The target is large ribosomal subunit protein uL29 from an unclassified member of the Elusimicrobiota: MADKKKTPTQEKSTMAAVELGTELRQALEKRAKLEFQHQVTPLKNPLELRFLRREIARLKTHIRMKEAAK

The starting design is a minibinder of 76 residues: DLEVSPEMSDAEQLATMSLRLVRDARRNGMSFRRLDRILRYGRAFQRDVRDSPAARRMLRNALRRLERLVERVKAQ

Structure prediction before any mutation:
Amino acid sequence: MADKKKTPTQEKSTMAAVELGTELRQALEKRAKLEFQHQVTPLKNPLELRFLRREIARLKTHIRMKEAAK
Amino acid sequence: DLEVSPEMSDAEQLATMSLRLVRDARRNGMSFRRLDRILRYGRAFQRDVRDSPAARRMLRNALRRLERLVERVKAQ
């Protein structure tokens, strides 16, 4: 996403935020799928959801830190 | 008939599981709270999924059927 030229710092933040946003969306999609499956039929490895929830939290924290560092 | 297979995309798998859930819940019963929770997760997945238009349509239709069941059970 480069619809507008910005300062170098803002461009780095925008690029990193886009990548982090894509990763967060993908993780949220996977979590929703696994939560749905777990409610219908309990997962063989429920730790998968725990690891994914942790990953989502890390992604959200990174996004907040990138926005704060602008 | 409503079997999930490895060849299915994620949206197709959830659509299939949703239809199976609707059939099984109609036969055996299921609480409003559990059905509503499952529907909420399905809608959250639908919001975020990247899949073919056909697969997304299949999921939308399956979740509509689940939603109608949830409303019927809630009214009871």
């Amino acid at each position: 996403m480069a619809d507008k030229k910005k300062t170098p710092t803002q461009e780095k933040s925008t690029m990193a935020a886009v990548e982090l946003g894509t990763e967060l969306r993908q993780a949220l999609e996977k979590r929703a799928k696994l939560e749905f499956q777990h409610q219908v039929t309990p997962l063989k490895n429920p730790l998968e959801l725990r690891f994914l929830r942790r990953e989502i939290a890390r992604l959200k924290t990174h996004i907040r830190m990138k926005e704060a560092a602008k | 008939d409503l079997e999930v297979s490895p060849e299915m995309s994620d949206a197709e798998q959830l659509a299939t599981m949703s239809l199976r859930l609707v059939r099984d819940a109609r036969r055996n019963g299921m609480s409003f709270r559990r059905l509503d929770r499952i529907l909420r997760y399905g809608r959250a997945f639908q919001r975020d999924v990247r899949d073919s238009p056909a697969a997304r349509r299949m999921l939308r239709n399956a979740l509509r059927r689940l939603e109608r069941l949830v409303e019927r059970v809630k009214a009871q």

The site is a helical stretch of the target running from Arg25 to Val40. Charged Arg25, Glu29 and Lys33 lie alongside Leu28 and Ala32, while Glu35, Phe36, Gln37, Gln39 and Val40 continue the surface. The binder meets it with two helices and a loop. Nothing here has been assayed; all structures and effects on binding are computed. Each trial modifies the working design, the best sequence so far, and residues below belong to the binder unless assigned to the target.

The first trial puts tryptophan in place of Asp10, threonine in place of Leu14 and asparagine in place of Gly42. In the first helix, Asp10 forms a salt bridge with target Lys33, and Leu14 rests against target Lys33 and Phe36; Gly42, in the second helix, grazes that phenylalanine. The sequence containing these substitutions is predicted to bind more loosely. No reliable bound arrangement emerges, and the loss cannot be assigned to any one position.

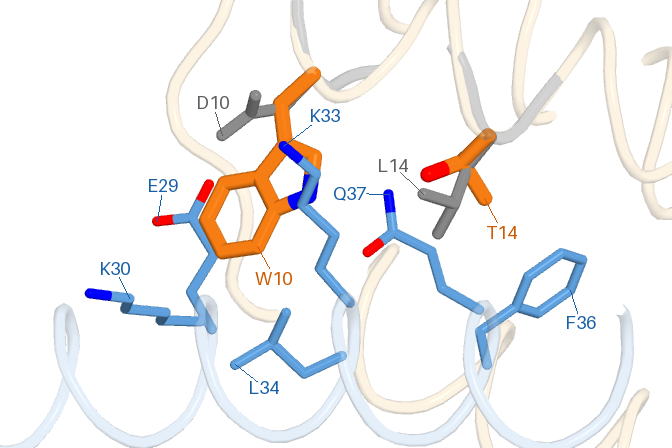
Trp10 and Thr14 overlaid on the earlier pose near target Glu29, Lys33 and Phe36, with old side chains gray, new ones orange and target residues blue. Here and below, any dashes link polar atoms that lie close in one sampled model; only those that persist from model to model count as bonds in the text.

The second trial changes only the leucine beside target Lys33 and Phe36, with tyrosine in place of Leu14. Taken on its own, this appears to disfavor modelled binding. The binder's placement becomes uncertain, perhaps because the aromatic ring needs more room than is available.

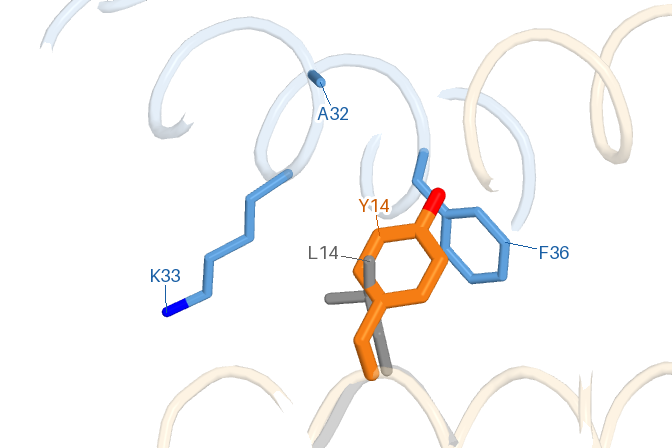
Tyrosine in place of Leu14, overlaid on the earlier pose near target Lys33 and Phe36.

Next comes arginine in place of Ile38, a second-helix residue touching target Phe36, Gln39 and Val40. Predicted binding goes down, and the complex is poorly defined. A long, charged side chain probably suits this largely nonpolar patch less well than isoleucine.

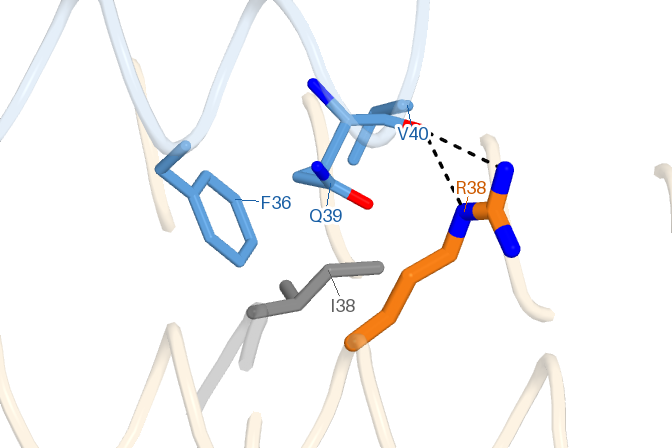
Arginine in place of Ile38, with target Phe36, Gln39 and Val40.

The fourth trial combines tryptophan in place of Gln13, isoleucine in place of Gly42 and tyrosine in place of Phe45. Gln13 brushes target Lys33 and Gln37, Gly42 skims target Phe36, and Phe45 covers target Glu29, Ala32 and Lys33. This variant is expected to bind less strongly. It has no dependable pose; all three substitutions add bulk, so crowding is plausible.

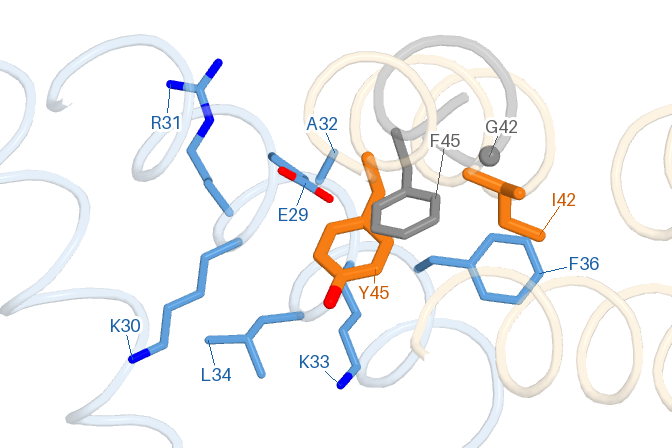
Tyr45 and Ile42 overlaid on the earlier pose near target Glu29, Ala32, Lys33 and Phe36.

The fifth trial puts valine in place of Leu21, a first-helix residue that scarcely reaches target Val40. The change helps predicted binding and enters the working design. Val21 now sits against target Val40, whose backbone also gains a hydrogen bond from Arg34. The shorter side chain may let this end of the binder settle closer.

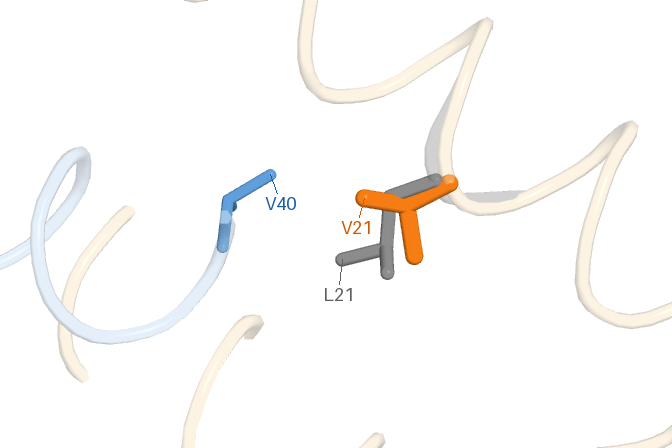
Valine in place of Leu21, beside target Val40.

In the loop, the sixth trial tests alanine in place of Arg50, which lies near the similarly charged target Arg25 and hydrogen-bonds through its backbone to target Glu29. With this substitution, the binder is modelled to hold the target more loosely. The backbone bond survives and the charge repulsion disappears, so the contacts do not explain the loss.

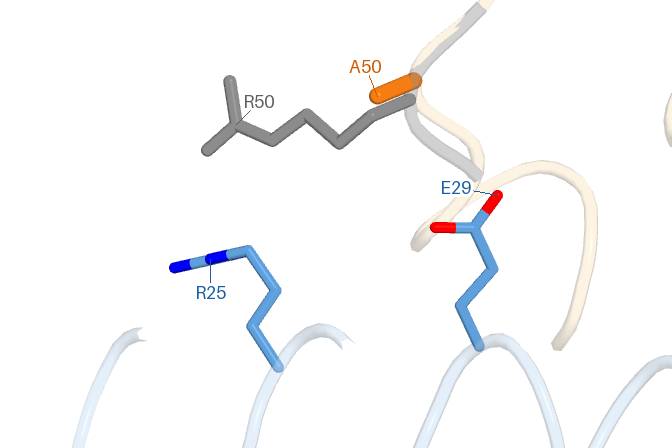
Alanine in place of Arg50, with target Arg25 and Glu29.

The seventh trial puts valine in place of Leu14, which in the working design contacts target Phe36. The resulting sequence is predicted to bind far more tightly and becomes the working design. Val14 keeps that contact, while Met17 loses one with target Val40. These contacts hardly account for so large a gain, although a compact nonpolar residue may fit beside the ring better than leucine or tyrosine.

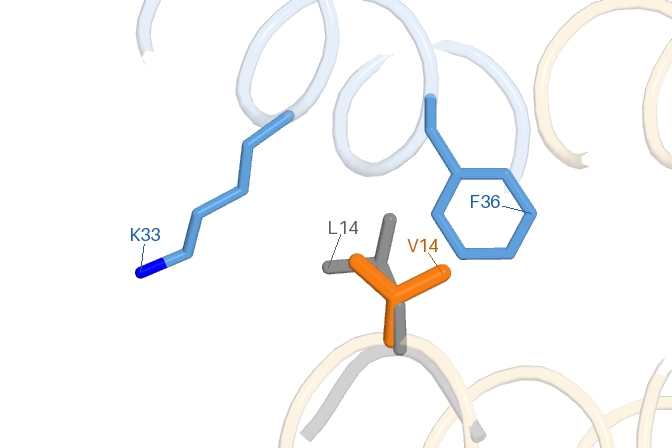
Valine in place of Leu14, with target Lys33 and Phe36.

The eighth trial introduces aspartate in place of Gly42, which only just meets target Phe36. By itself, this appears to disfavor computed binding strongly. No trustworthy pose remains, possibly because a carboxylate is forced into a tight, nonpolar space. Asparagine and isoleucine here also accompanied predicted losses, though neither was tested alone.

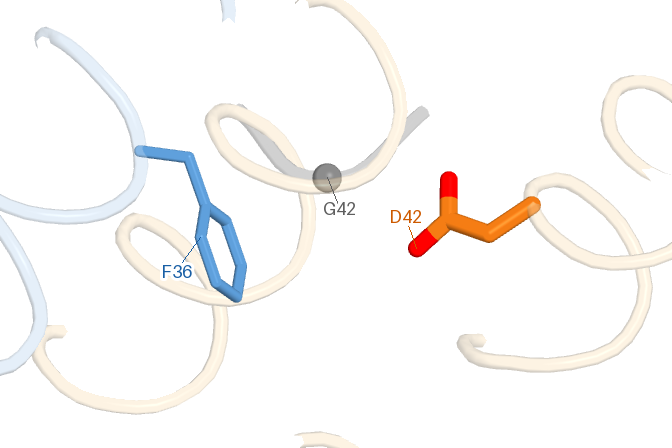
Aspartate in place of Gly42, overlaid on the earlier pose beside target Phe36.

The ninth trial brings serine in place of Asp10, leucine in place of Asp48 and glutamate in place of Arg50. Asp10 pairs with target Lys33 but lies near the negative target Glu29, Asp48 touches target Ala32, and Arg50 faces target Arg25. Predicted binding goes up, and all three are carried forward. Ser10 hydrogen-bonds to target Lys33, Leu48 meets target Leu28, and Glu50 forms a salt bridge with target Arg25 while keeping the backbone bond to target Glu29. Relief of charge repulsion and the new nonpolar contact may both contribute, but their shares cannot be separated.

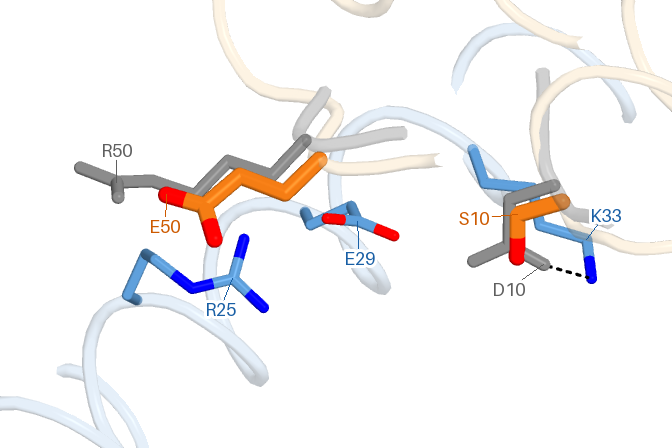
Glutamate in place of Arg50 and serine in place of Asp10, with target Arg25, Glu29 and Lys33.

Along the second helix, the tenth trial puts histidine in place of Tyr41, leucine in place of Phe45 and valine in place of Leu48. Tyr41 lies across target Glu35, Phe36 and Gln39, Phe45 against target Ala32 and Lys33, and Leu48 against target Leu28. The variant is expected to bind less strongly. His41 and Leu45 retain those partners, but Val48 shifts to target Glu29, as does Ser10, and Asp51 approaches that same negative charge. Smaller side chains may cover the target helix less completely.

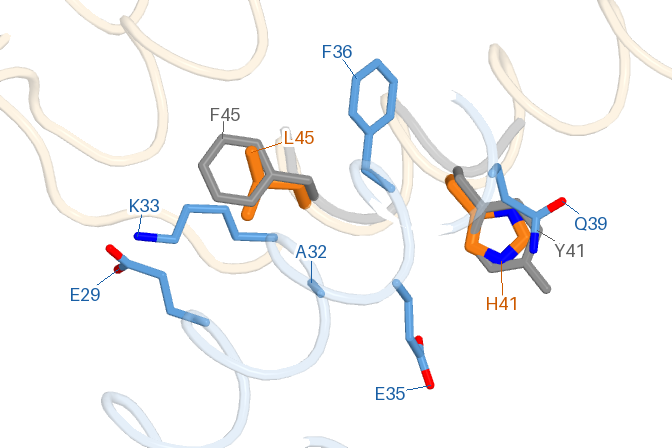
The His41 and Leu45 substitutions, with target Ala32, Lys33, Glu35, Phe36 and Gln39.

The eleventh trial tests isoleucine in place of Ser18, a first-helix residue in marginal contact with target Phe36. The change is roughly neutral for predicted binding and is not retained. Ile18 does rest on the ring, suggesting that extra contact adds little to a residue already well surrounded.

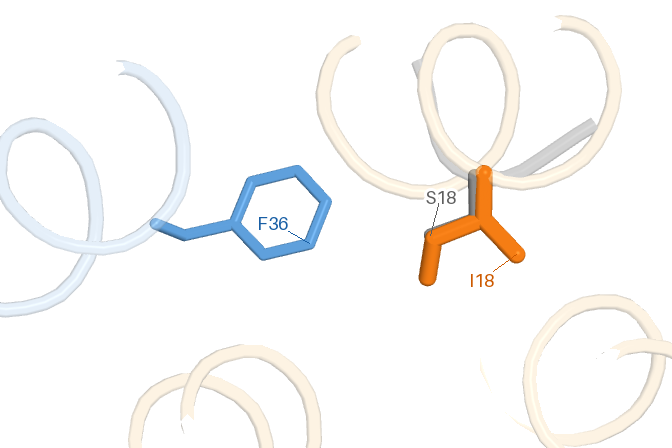
Isoleucine in place of Ser18, beside target Phe36.

The twelfth trial puts lysine in place of Val49, a loop residue lying against target Glu29. So altered, the binder is modelled to hold the target far more loosely, and it cannot be placed with confidence. Although lysine could in principle pair with the glutamate, its length and charge may disturb the seating of the loop.

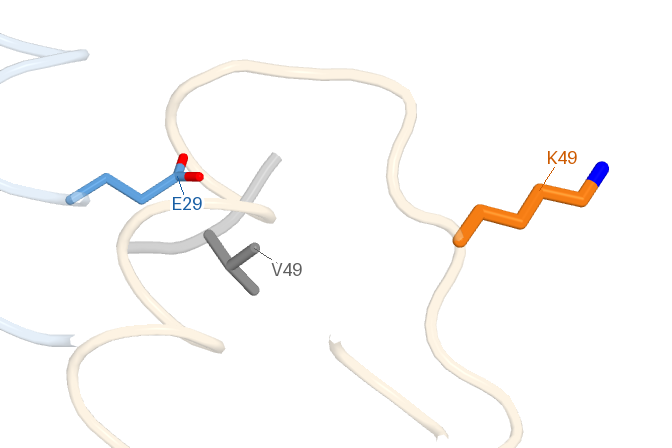
Lysine in place of Val49, overlaid on the earlier pose beside target Glu29.

At the same contact with target Glu29, the thirteenth trial puts leucine in place of Val49. This sequence is predicted to bind about as tightly, and valine stays. Leu49 only grazes the glutamate, which Phe45 now touches, while Ser10 and Gln13 lose contacts with target Lys33. A somewhat larger nonpolar residue seems to be accommodated by small rearrangements.

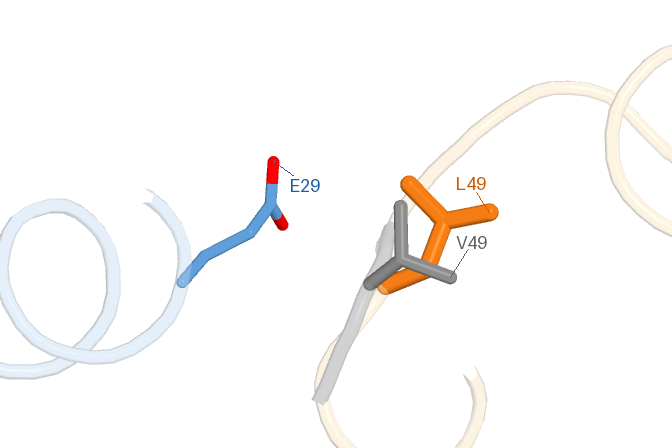
Leucine in place of Val49, beside target Glu29.

The fourteenth trial combines tyrosine in place of Met17, methionine in place of Arg20 and lysine in place of Phe45. Met17 contacts target Phe36 and Gln37, Arg20 has no lasting partner, and Phe45 covers target Ala32 and Lys33. Taken together, these appear to disfavor computed binding severely, leaving no well-defined complex. Lys45 may repel target Lys33, or Tyr17 may crowd target Phe36, but neither effect is isolated.

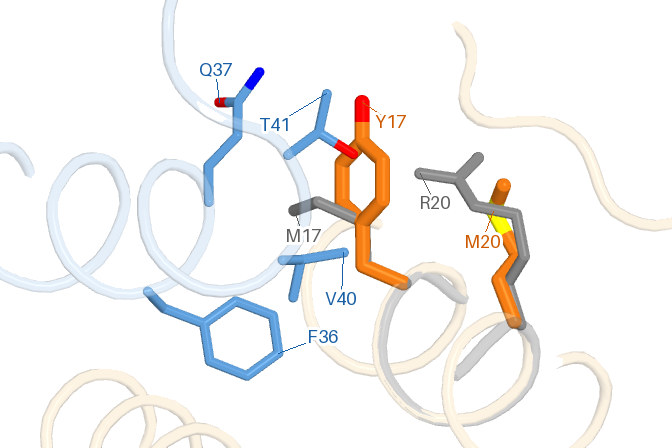
Tyr17 and Met20 overlaid on the earlier pose near target Phe36, Gln37 and Val40.

The fifteenth trial puts leucine in place of Arg37, which leans from the second helix onto target Gln39. Predicted binding goes down. Leu37 touches the same glutamine, so the contacts offer no explanation, although a long polar side chain may better suit that polar neighbor.

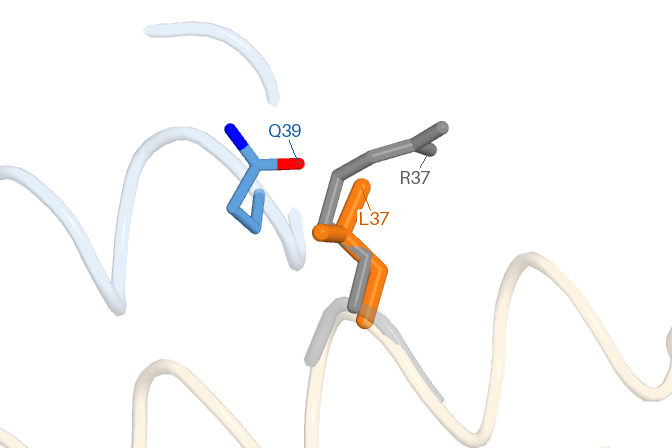
Leucine in place of Arg37, beside target Gln39.

The sixteenth trial brings glutamate in place of Gln13, lysine in place of Arg20 and glutamine in place of Tyr41. Gln13 now hydrogen-bonds to target Lys33, Arg20 makes no persistent contact, and Tyr41 spans target Glu35, Phe36 and Gln39. The variant is expected to bind less strongly. Glu13 gains a salt bridge with target Lys33 and Lys20 stays unengaged, but Gln41 reaches only target Phe36. Losing the ring's broad coverage may outweigh the new charge pair.

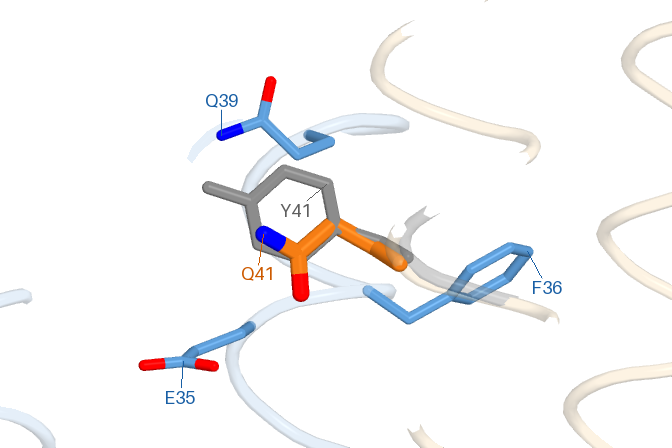
Glutamine in place of Tyr41, with target Glu35, Phe36 and Gln39.

The seventeenth trial tests glutamine in place of Met17, which lies along target Phe36 and Gln37. The change is about neutral for modelled binding, and methionine is kept. Gln17 holds both contacts, suggesting that length and flexibility matter more here than strict hydrophobicity.

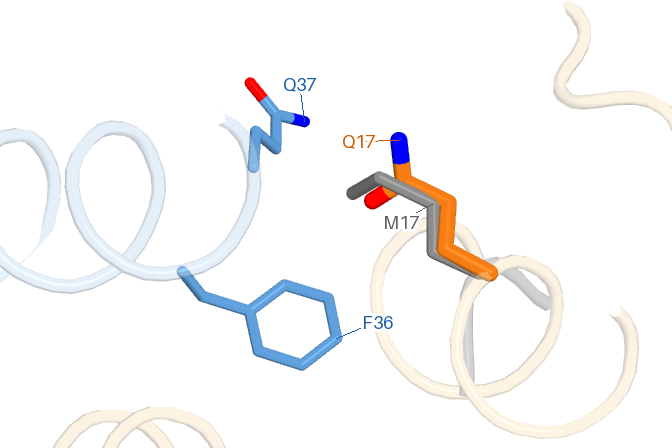
Glutamine in place of Met17, with target Phe36 and Gln37.

The eighteenth trial puts leucine in place of Arg20, glutamate in place of Arg34 and leucine in place of Ile38. Arg20 has no regular partner, Arg34 hydrogen-bonds to the backbone of target Val40, and Ile38 touches target Phe36, Gln39 and Val40. With these substitutions, the binder is predicted to hold the target more loosely. Leu38 keeps its partners, but neither Leu20 nor Glu34 engages the target steadily, and Glu50 loses its backbone bond to target Glu29. Glutamate's inability to replace arginine as a hydrogen-bond donor is one possible cause.

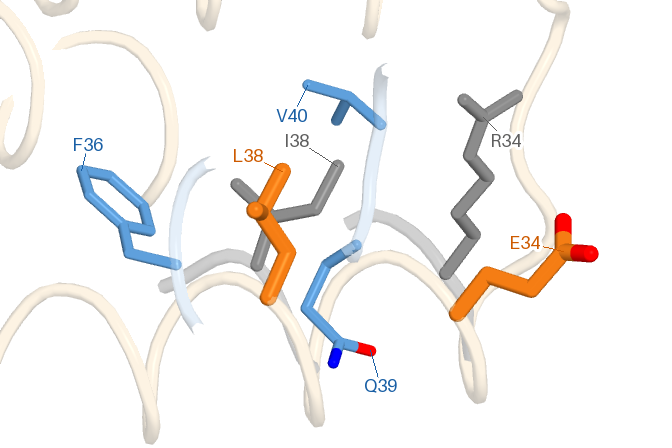
Leucine in place of Ile38 and glutamate in place of Arg34, with target Phe36, Gln39 and Val40.

The best design overall is that of the ninth trial, carrying Ser10, Val14, Val21, Leu48 and Glu50, and it is predicted to bind far better than the start. Its sequence is: DLEVSPEMSSAEQVATMSLRVVRDARRNGMSFRRLDRILRYGRAFQRLVEDSPAARRMLRNALRRLERLVERVKAQ

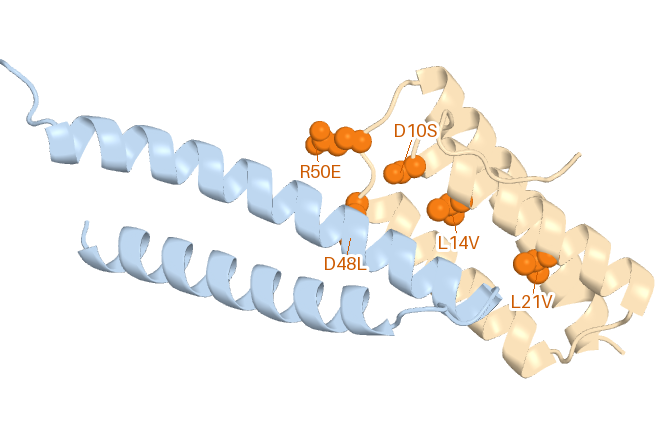
The final complex, with the target pale blue, the binder pale orange and side chains that differ from the start as orange spheres.

The predictions favor a binder that surrounds target Phe36 and Val40 with closely fitting nonpolar side chains: valine at 14 above all, valine at 21 and isoleucine at 38, with flexible methionine or glutamine at 17 and glycine left at 42. Aromatic Tyr41 and Phe45 appear useful for covering the target helix, although that evidence comes only from combined substitutions. At one end, the favored design keeps Arg37 against target Gln39 and Arg34 bonded to the backbone of target Val40. At the other, it offers target Lys33 hydrogen bonds from Ser10 and Gln13, target Leu28 a leucine at 48, and target Arg25 a glutamate at 50, with positions 10, 48 and 50 supported as a group.

The predictions disfavor an aromatic ring at 14, alanine at 50 and leucine at 37, as well as the charged residues tried at 38, 42 and 49. Charge appears most useful at the edges of this site, and a nearby opposite charge on the target is not sufficient reason to give up a well-fitted nonpolar residue.